The target was a DUF2958 domain-containing protein from Campylobacterales, possibly a single domain of it.

Target sequence: MSLLTKDQMEQIPALYTTENIKNPVVHLEIKCGNANWLITEIDKENELMFGFCEVVKGCGELGYVSLKEIEELNEIYFIGVKKINKKLNEAKKELGY

Starting minibinder: QPEYREVVARRRPEDEPRSIGENALRALLRAEGKSEAEIDAIVREARRTGRSLPFLRRALAAQ

Predicted starting complex, target first:
């Protein structure tokens, strides 16, 4: 089941377009158990997201995450997806960074 | 924690297949009791293949 509409994906900046921004906007918050993803960019064609990825608590780091892989997890786990408009540093601080 | 601009400036197209960070993977494997030698081998294979979904499932199952 698709977790994002085309309109939602369209509102997220394309890959490589936030490189001049010190503290970019997080457009999408994805949560699954203790895992958190704070998305700043997406490759819409490949559905590949970029952002702050915390898969293991306390081990968050910037990286990629596939929307298709998140959708596959959603077959077993509840995935919380939320459109947000919050600066990355603020969102990371709320996770304890 | 590296600065956002520094990380994104260093991105390369070949990095796009990877969905889990090395630090998170190592932390997960240590929590499972793997030896450092085993962890090094697993991380090397994960880097080679670029596949992360099995490890993502593994991390979530351990919660």

All structures and binding changes described here were predicted by a computational model, and none was measured.

## Variant 1: Q63N

Per the model, Q63N moved binding downward relative to the starting design, the first parent. The binder's last residue, Gln63, had rested against target Asn34 and hydrogen-bonded to its backbone. Asn63 kept the contact but lost the bond, plausibly because its amide sits on a side chain one carbon shorter. The substitution was dropped.

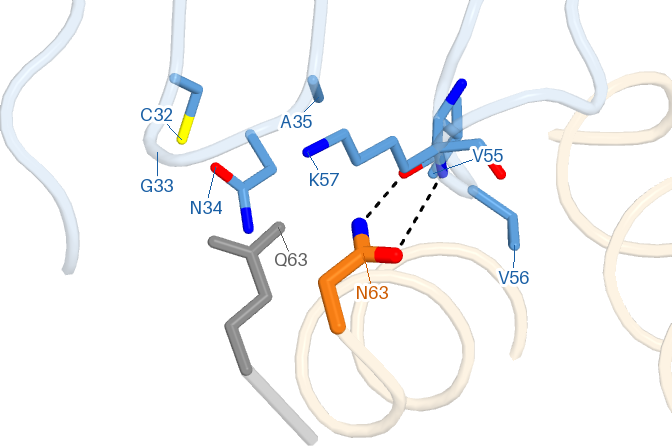
Q63N near target Asn34, Val55 and Val56, with the old side chain in gray, the new one in orange and target residues in blue. Only one of the repeated predictions is pictured each time, with dashes for its possible hydrogen bonds; the discussion ignores those that don't recur across predictions.

## Variant 2: L53I

Modelled with the target, L53I was seemingly a weaker binder and was set aside. Leu53, in binder helix 4, had packed against target Glu69, Glu72 and Leu73. The variant could not be placed reliably, so its contacts are unknown. Isoleucine is equally large but branches next to the backbone, which may have suited this helical site less well.

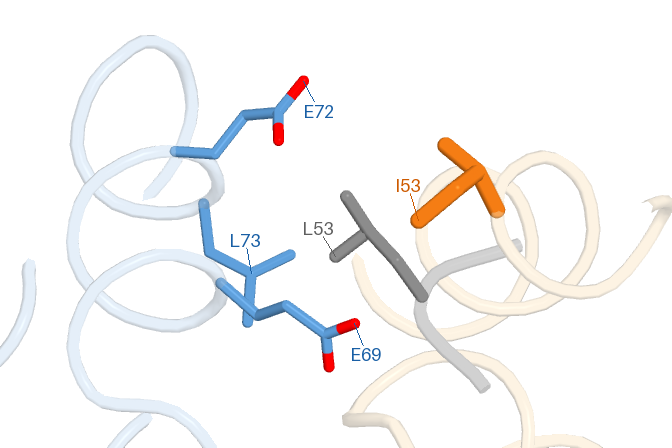
L53I laid onto the parent's pose, beside target Glu69, Glu72 and Leu73.

## Variant 3: L60D

The computed verdict on L60D was strongly destabilizing for binding. Further along binder helix 4, Leu60 had sat against a largely nonpolar patch formed by target Cys32, Leu73 and Tyr77. No dependable complex emerged with Asp60, but stripping water from a carboxylate to bury it there would probably be costly. The parent stood.

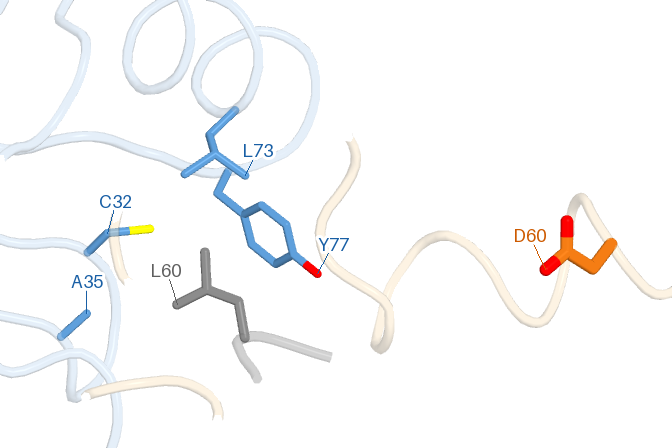
L60D overlaid on the parent complex, with target Cys32, Ala35, Leu73 and Tyr77.

## Variant 4: E16Q/L56K

In this binder, E16Q/L56K greatly reduced predicted binding, and neither substitution was kept. Binder loop residue Glu16 had hydrogen-bonded to target Tyr16 and touched Leu48 and Tyr64, while Leu56 in helix 4 had lain against target Val55 and Leu73. A lysine charge between nonpolar residues is a reasonable suspect, but the variant's pose was uncertain and the two effects could not be separated.

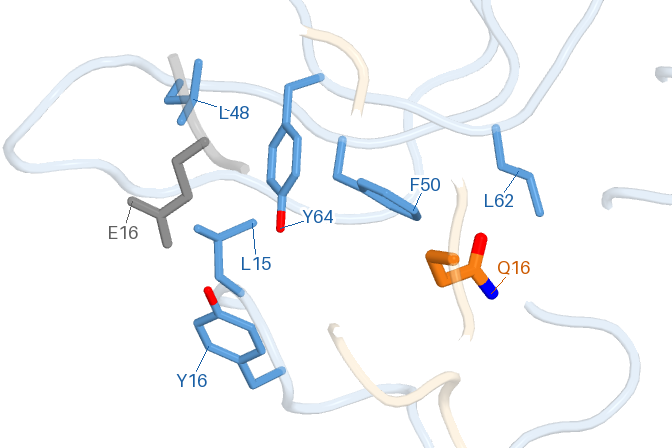
The E16Q substitution on the parent's pose, near target Tyr16, Leu48 and Tyr64.

## Variant 5: Q1M

Under Q1M, the expected affinity fell. At the binder's N terminus, Gln1 had hydrogen-bonded to target Lys92 and to the backbone of target Gly60. Methionine has a similar length but no side-chain amide, so lost polar contacts may explain the decline, although there was no trustworthy structure to check. Gln1 stayed.

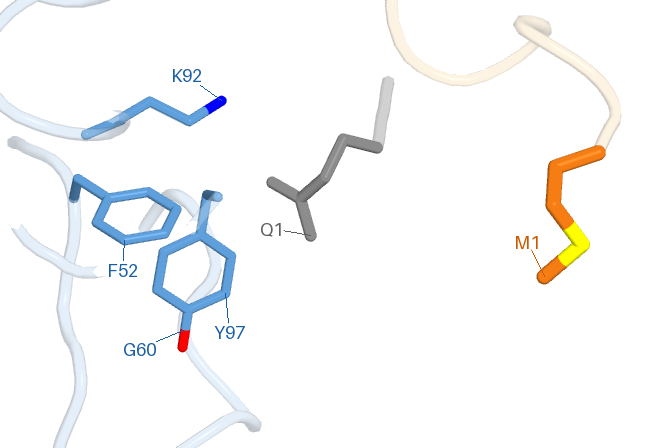
Q1M superimposed on the parent, with target Phe52, Gly60, Lys92 and Tyr97.

## Variant 6: R5K/L60E

After R5K/L60E, modelled binding dropped far below the parent's, and the pair was discarded. Arg5 in binder helix 1 had lain along the target loop of Asn20, Ile21 and Lys22. The new contacts could not be established. Lysine preserved the charge at position 5, whereas Glu60 again put an acid where leucine had met a nonpolar patch. That echoes L60D, though R5K may have contributed.

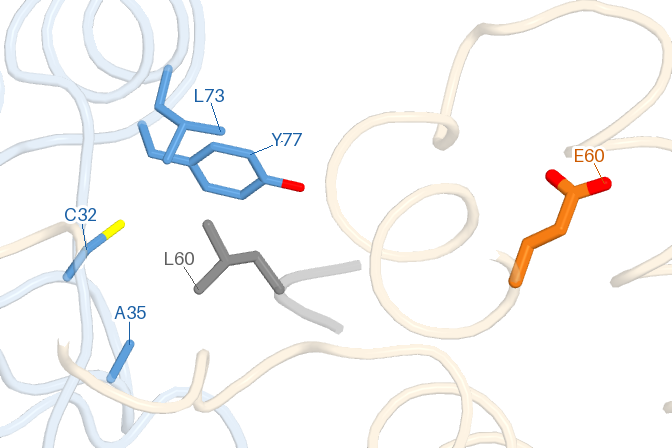
The L60E substitution on the parent's pose, among target Cys32, Ala35, Leu73 and Tyr77.

## Variant 7: L56D

The L56D variant appeared a much weaker binder in the model and was not retained. It replaced the leucine that had met target Val55 and Leu73 with a short, charged side chain, and no clear binding arrangement resulted. As a lone substitution, it gave better evidence than E16Q/L56K that binder position 56 prefers a nonpolar residue.

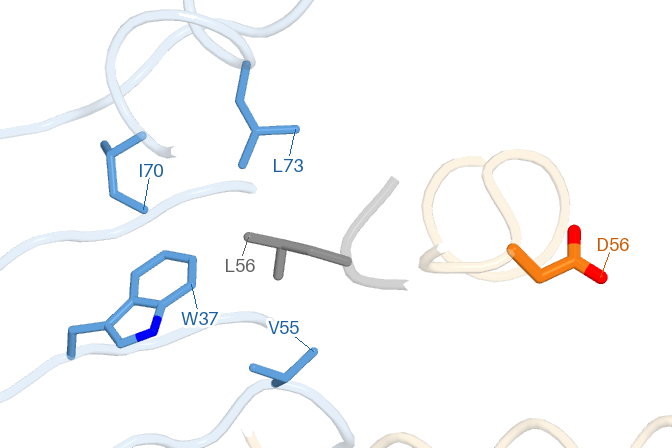
L56D laid over the parent, near target Trp37, Val55, Ile70 and Leu73.

## Variant 8: L28K

L28K was predicted to destabilize binding severely. Leu28 in binder helix 2 had made no consistent contact with the target, and the variant's placement was unresolved, so the contacts do not explain this result. The leucine may help hold the binder's own fold together. It remained in the parent.

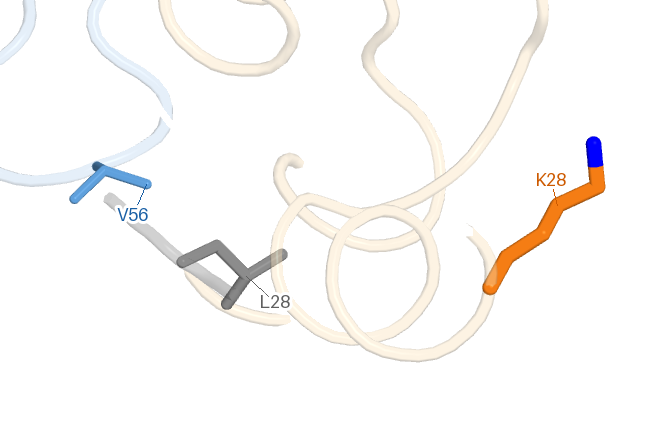
L28K on the parent's pose, with target Val56.

## Variant 9: E3G

E3G reduced computed binding and was rejected. Glu3, just before binder helix 1, had only grazed target Lys22, and Gly3 could not be located with confidence. So faint a contact explains little. Glycine may have loosened the start of the helix, or removed a weak attraction between opposite charges.

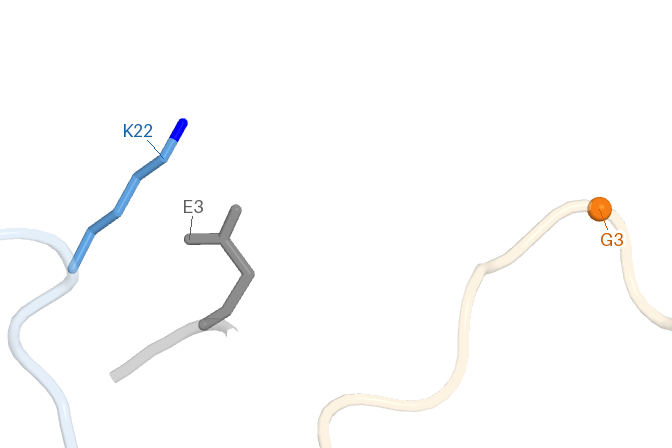
E3G overlaid on the parent complex, beside target Lys22.

## Variant 10: L60G

With L60G, predicted affinity moved sharply downward, leaving the parent unchanged. The pose was again uncertain, but glycine has no side chain to offer target Cys32, Leu73 and Tyr77, and it also tends to weaken helices. Taken with the acidic substitutions, this suggested that binder position 60 needs nonpolar bulk, and that being uncharged is not enough.

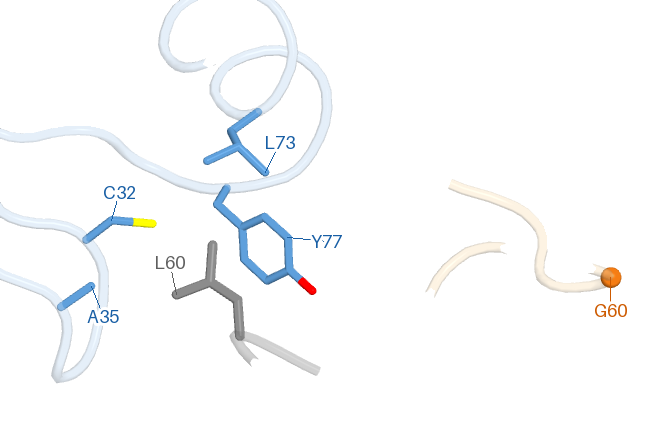
L60G superimposed on the parent, facing target Cys32, Ala35, Leu73 and Tyr77.

## Variant 11: E16R

According to the model, E16R left binding about where it was. Binder Glu16 had contacted target Tyr16, Leu48 and Tyr64, but also sat near the like charge of target Asp43. Arg16 made no lasting target contact. Elsewhere, binder Pro17 gained target Leu48 and binder Ile20 gained target Trp37 and Val65, while binder Leu53 lost target Glu69 and Glu72. Gains and losses may have cancelled, and the starting design remained the parent.

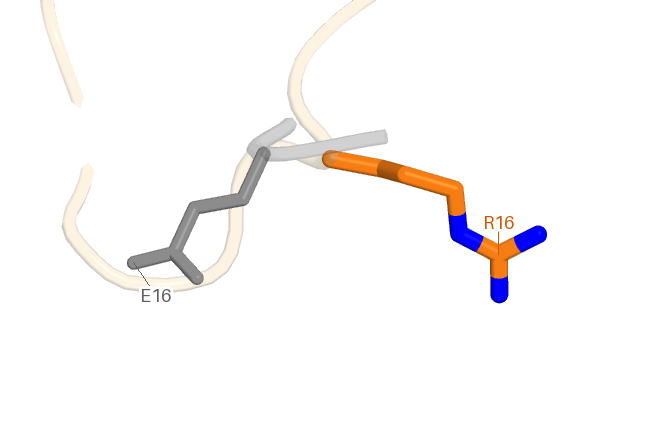
E16R with the parent laid onto the variant's pose, and no target residue near enough to draw.

## Variant 12: R11L/L60I

In the modelled complex, R11L/L60I looked a much stronger binder, and it became the parent. Binder loop residue Arg11 had formed salt bridges with target Glu19 and Glu41 and leaned on Tyr16 and Phe50. Leu11 instead packed against target Tyr64 and hydrogen-bonded to it through its own backbone. Nearby, binder Pro13 gained target Leu48 and Tyr64, while binder Glu16 lost its bond to target Tyr16.

In helix 4, Ile60 kept target Cys32 and Tyr77 but not Leu73. Exposed salt bridges often contribute little because water competes for both charges, so a repacked loop could have outweighed their loss. This variant alone could not divide the credit between the substitutions.

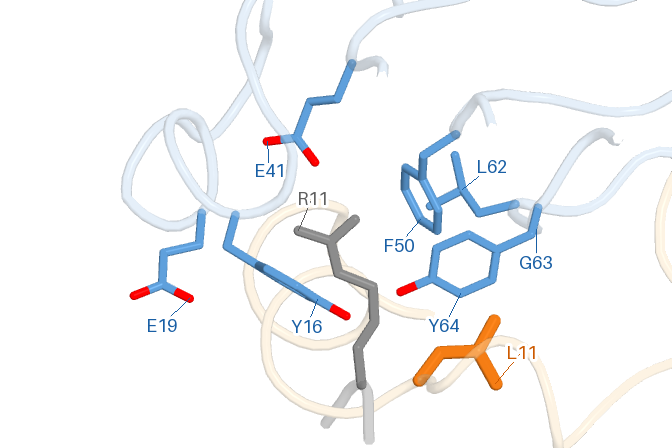
The R11L substitution among target Tyr16, Glu19, Glu41, Phe50 and Tyr64.

## Variant 13: V8R/D15T

The model judged V8R/D15T highly destabilizing for binding, and neither change went forward. Val8 in binder helix 1 had touched target Tyr16, Glu19 and Phe50. Arg8 kept these and added a salt bridge to target Glu41 and a hydrogen bond to target Tyr64, but binder Leu11 lost its packing against that tyrosine. Binder loop position 15 had no regular target contact with either residue, though an indirect effect remained possible.

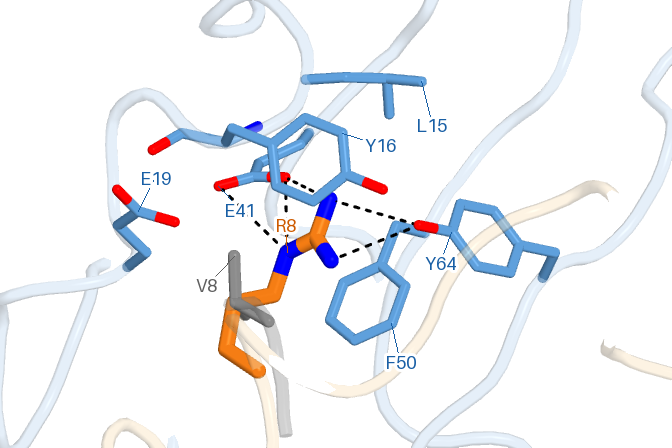
The V8R substitution with target Tyr16, Glu19, Glu41, Phe50 and Tyr64.

## Variant 14: A27L

A27L boosted predicted binding and joined R11L/L60I in the parent. Ala27 in binder helix 2 had scarcely reached target Val56 and Cys59, whereas Leu27 packed against both. The longer side chain probably covered nonpolar surface that alanine had left open, while still suiting a helix. Binder Arg18 also gained target Leu48, although binder Asn23 lost target Cys59 and binder Glu16 lost target Gly63 and Tyr64.

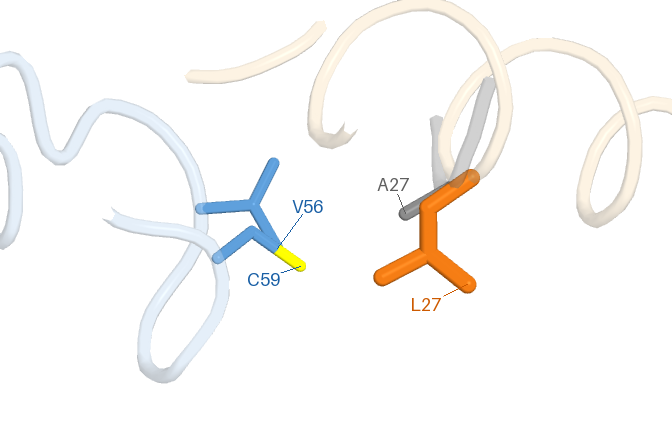
A27L beside target Val56 and Cys59.

## Variant 15: L11R

Under the reversion L11R, computed affinity fell steeply, so Leu11 was kept. Arg11 preserved the backbone hydrogen bond to target Tyr64, but neither packed against it nor recovered the original salt bridges. Binder Arg10 paired with target Glu41 instead, and binder Tyr4 lost target Thr18 and Pro24. Because Ile60 was still present, this comparison showed that Leu11 itself mattered in this parent, perhaps by helping to seat helix 1.

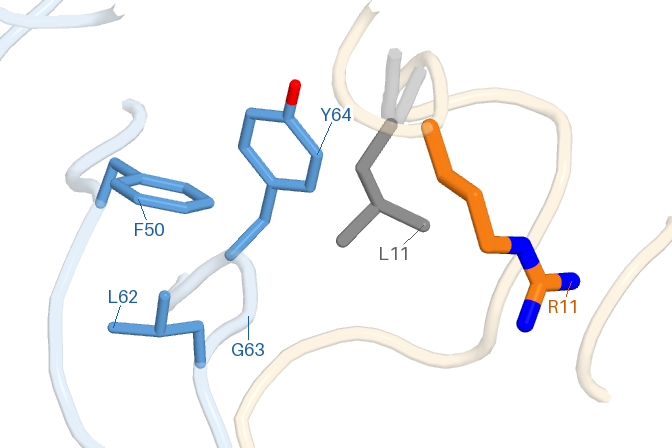
L11R near target Phe50, Leu62, Gly63 and Tyr64.

## Variant 16: V8R

Modelled on its own, V8R gave a seemingly far weaker binder and was dropped. Binder Val8 had rested on target Glu19 and Phe50. Arg8 again added bonds to target Glu41 and Tyr64, and binder Leu11 again left that tyrosine's surface for target Phe50 and Leu62. D15T was therefore not needed for a large loss. The new polar bonds may not have repaid the cost of confining an arginine and shifting its neighbour.

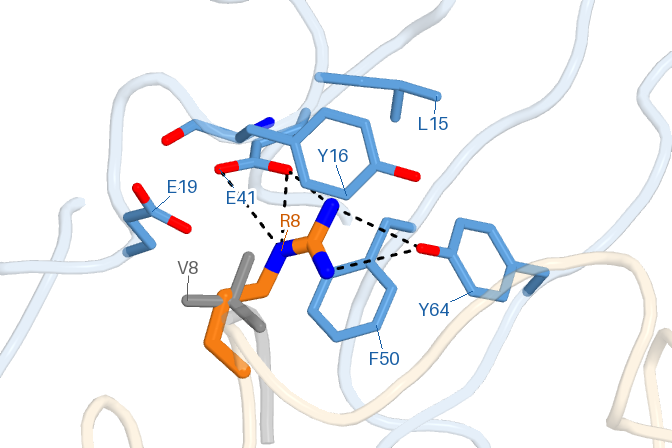
V8R surrounded by target Leu15, Tyr16, Glu19, Glu41, Phe50 and Tyr64.

## Variant 17: E16K/E22N

The prediction for E16K/E22N was a large destabilization of binding, and the parent stood. Binder Glu16 had sat near the like charge of target Glu61, but Lys16 found no stable partner. In binder helix 2, the backbone of Glu22 had hydrogen-bonded to that same glutamate, which Asn22 only brushed. Binder Arg5 also lost target Asn20, Ile21 and Lys22. Any relief from repulsion was apparently outweighed, though neither substitution could be singled out.

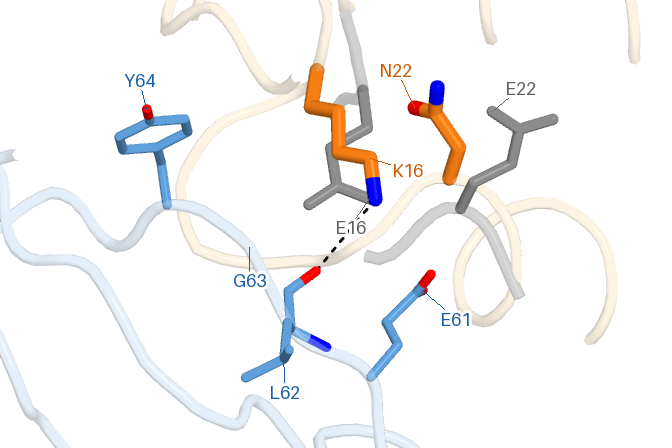
E16K/E22N with target Glu61, Leu62, Gly63 and Tyr64.

## Variant 18: A59I

A59I cut expected binding heavily and was not adopted. Ala59 in binder helix 4 had made only glancing contact with target Val55, and the variant gave no reliable pose. A bulky, branched side chain may have crowded this spot. Compared with A27L, it suggests that a lightly touching alanine does not always mark room to grow.

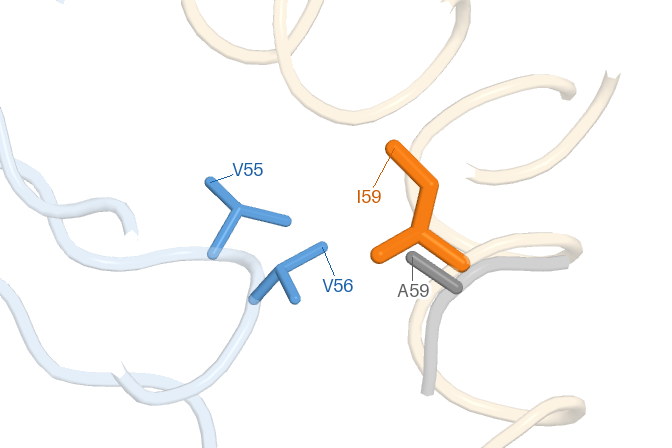
A59I laid onto the parent's pose, next to target Val55 and Val56.

## Variant 19: L11F

With L11F, modelled affinity moved far downward, and leucine stayed. Like Leu11, binder Phe11 packed against target Tyr64 and kept the backbone hydrogen bond, so the local contacts do not explain the loss. Binder Arg5 did lose target Ile21 and Lys22, hinting that the larger, rigid ring may have displaced helix 1.

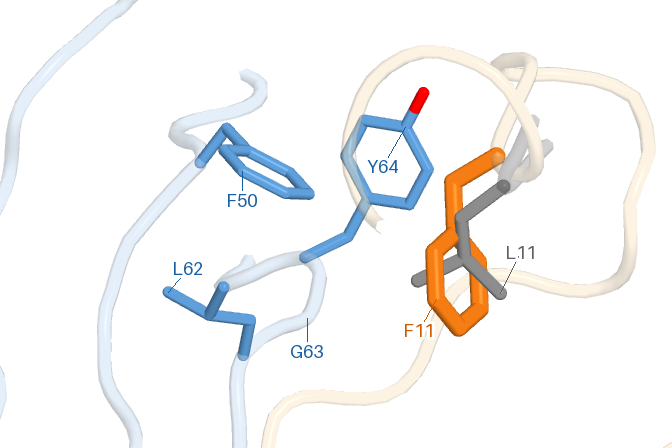
L11F beside target Phe50, Leu62, Gly63 and Tyr64.

## The resulting design and what the target favors

The best design was variant 14, which carried R11L/A27L/L60I and was predicted to bind far better than the start, with a confidently modelled interface.

Final sequence: QPEYREVVARLRPEDEPRSIGENALRLLLRAEGKSEAEIDAIVREARRTGRSLPFLRRAIAAQ

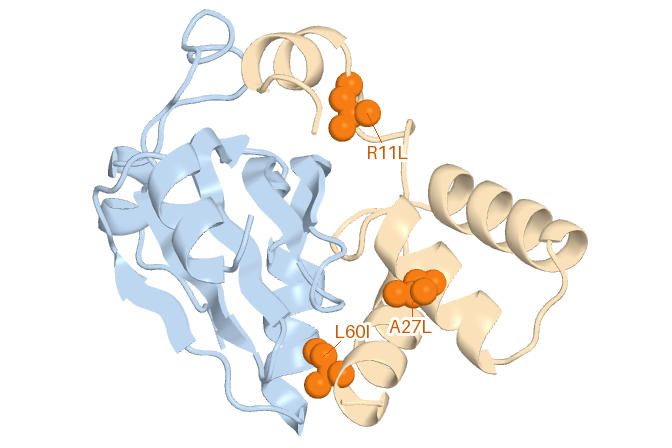
The final complex, with the target in pale blue, the binder in pale orange and side chains that differ from the start as orange spheres.

The predictions favored aliphatic side chains of closely matched shape. In the binder, these were Leu11 against target Tyr64, Leu27 against target Val56 and Cys59, and the compact Val8 against target Glu19 and Phe50. Along binder helix 4, they favored Leu53 against target Glu69, Glu72 and Leu73, Leu56 against target Val55, and nonpolar bulk at position 60 against target Cys32, Leu73 and Tyr77. Isoleucine was compatible with that last site, but was never compared with leucine in isolation.

Polar contacts complemented this packing, with glutamine preferred to the alternative tried at each end of the binder. Binder Tyr4 hydrogen-bonded to target Thr18 and Thr40 while packing among Pro24, Phe50, Leu62 and Leu88. Binder Ser19 bonded to target Trp37, Tyr64, Ser66 and Glu69. Neither position was substituted, so their importance is inferred from contacts alone.

The predictions argued against acidic residues at binder positions 56 and 60, glycine at 3 or 60, lysine at 28, isoleucine at 53 or 59, and phenylalanine at 11. They also disfavored arginine at 8 or 11 despite the target glutamates nearby, where well-fitted nonpolar packing appeared to be worth more than an added salt bridge.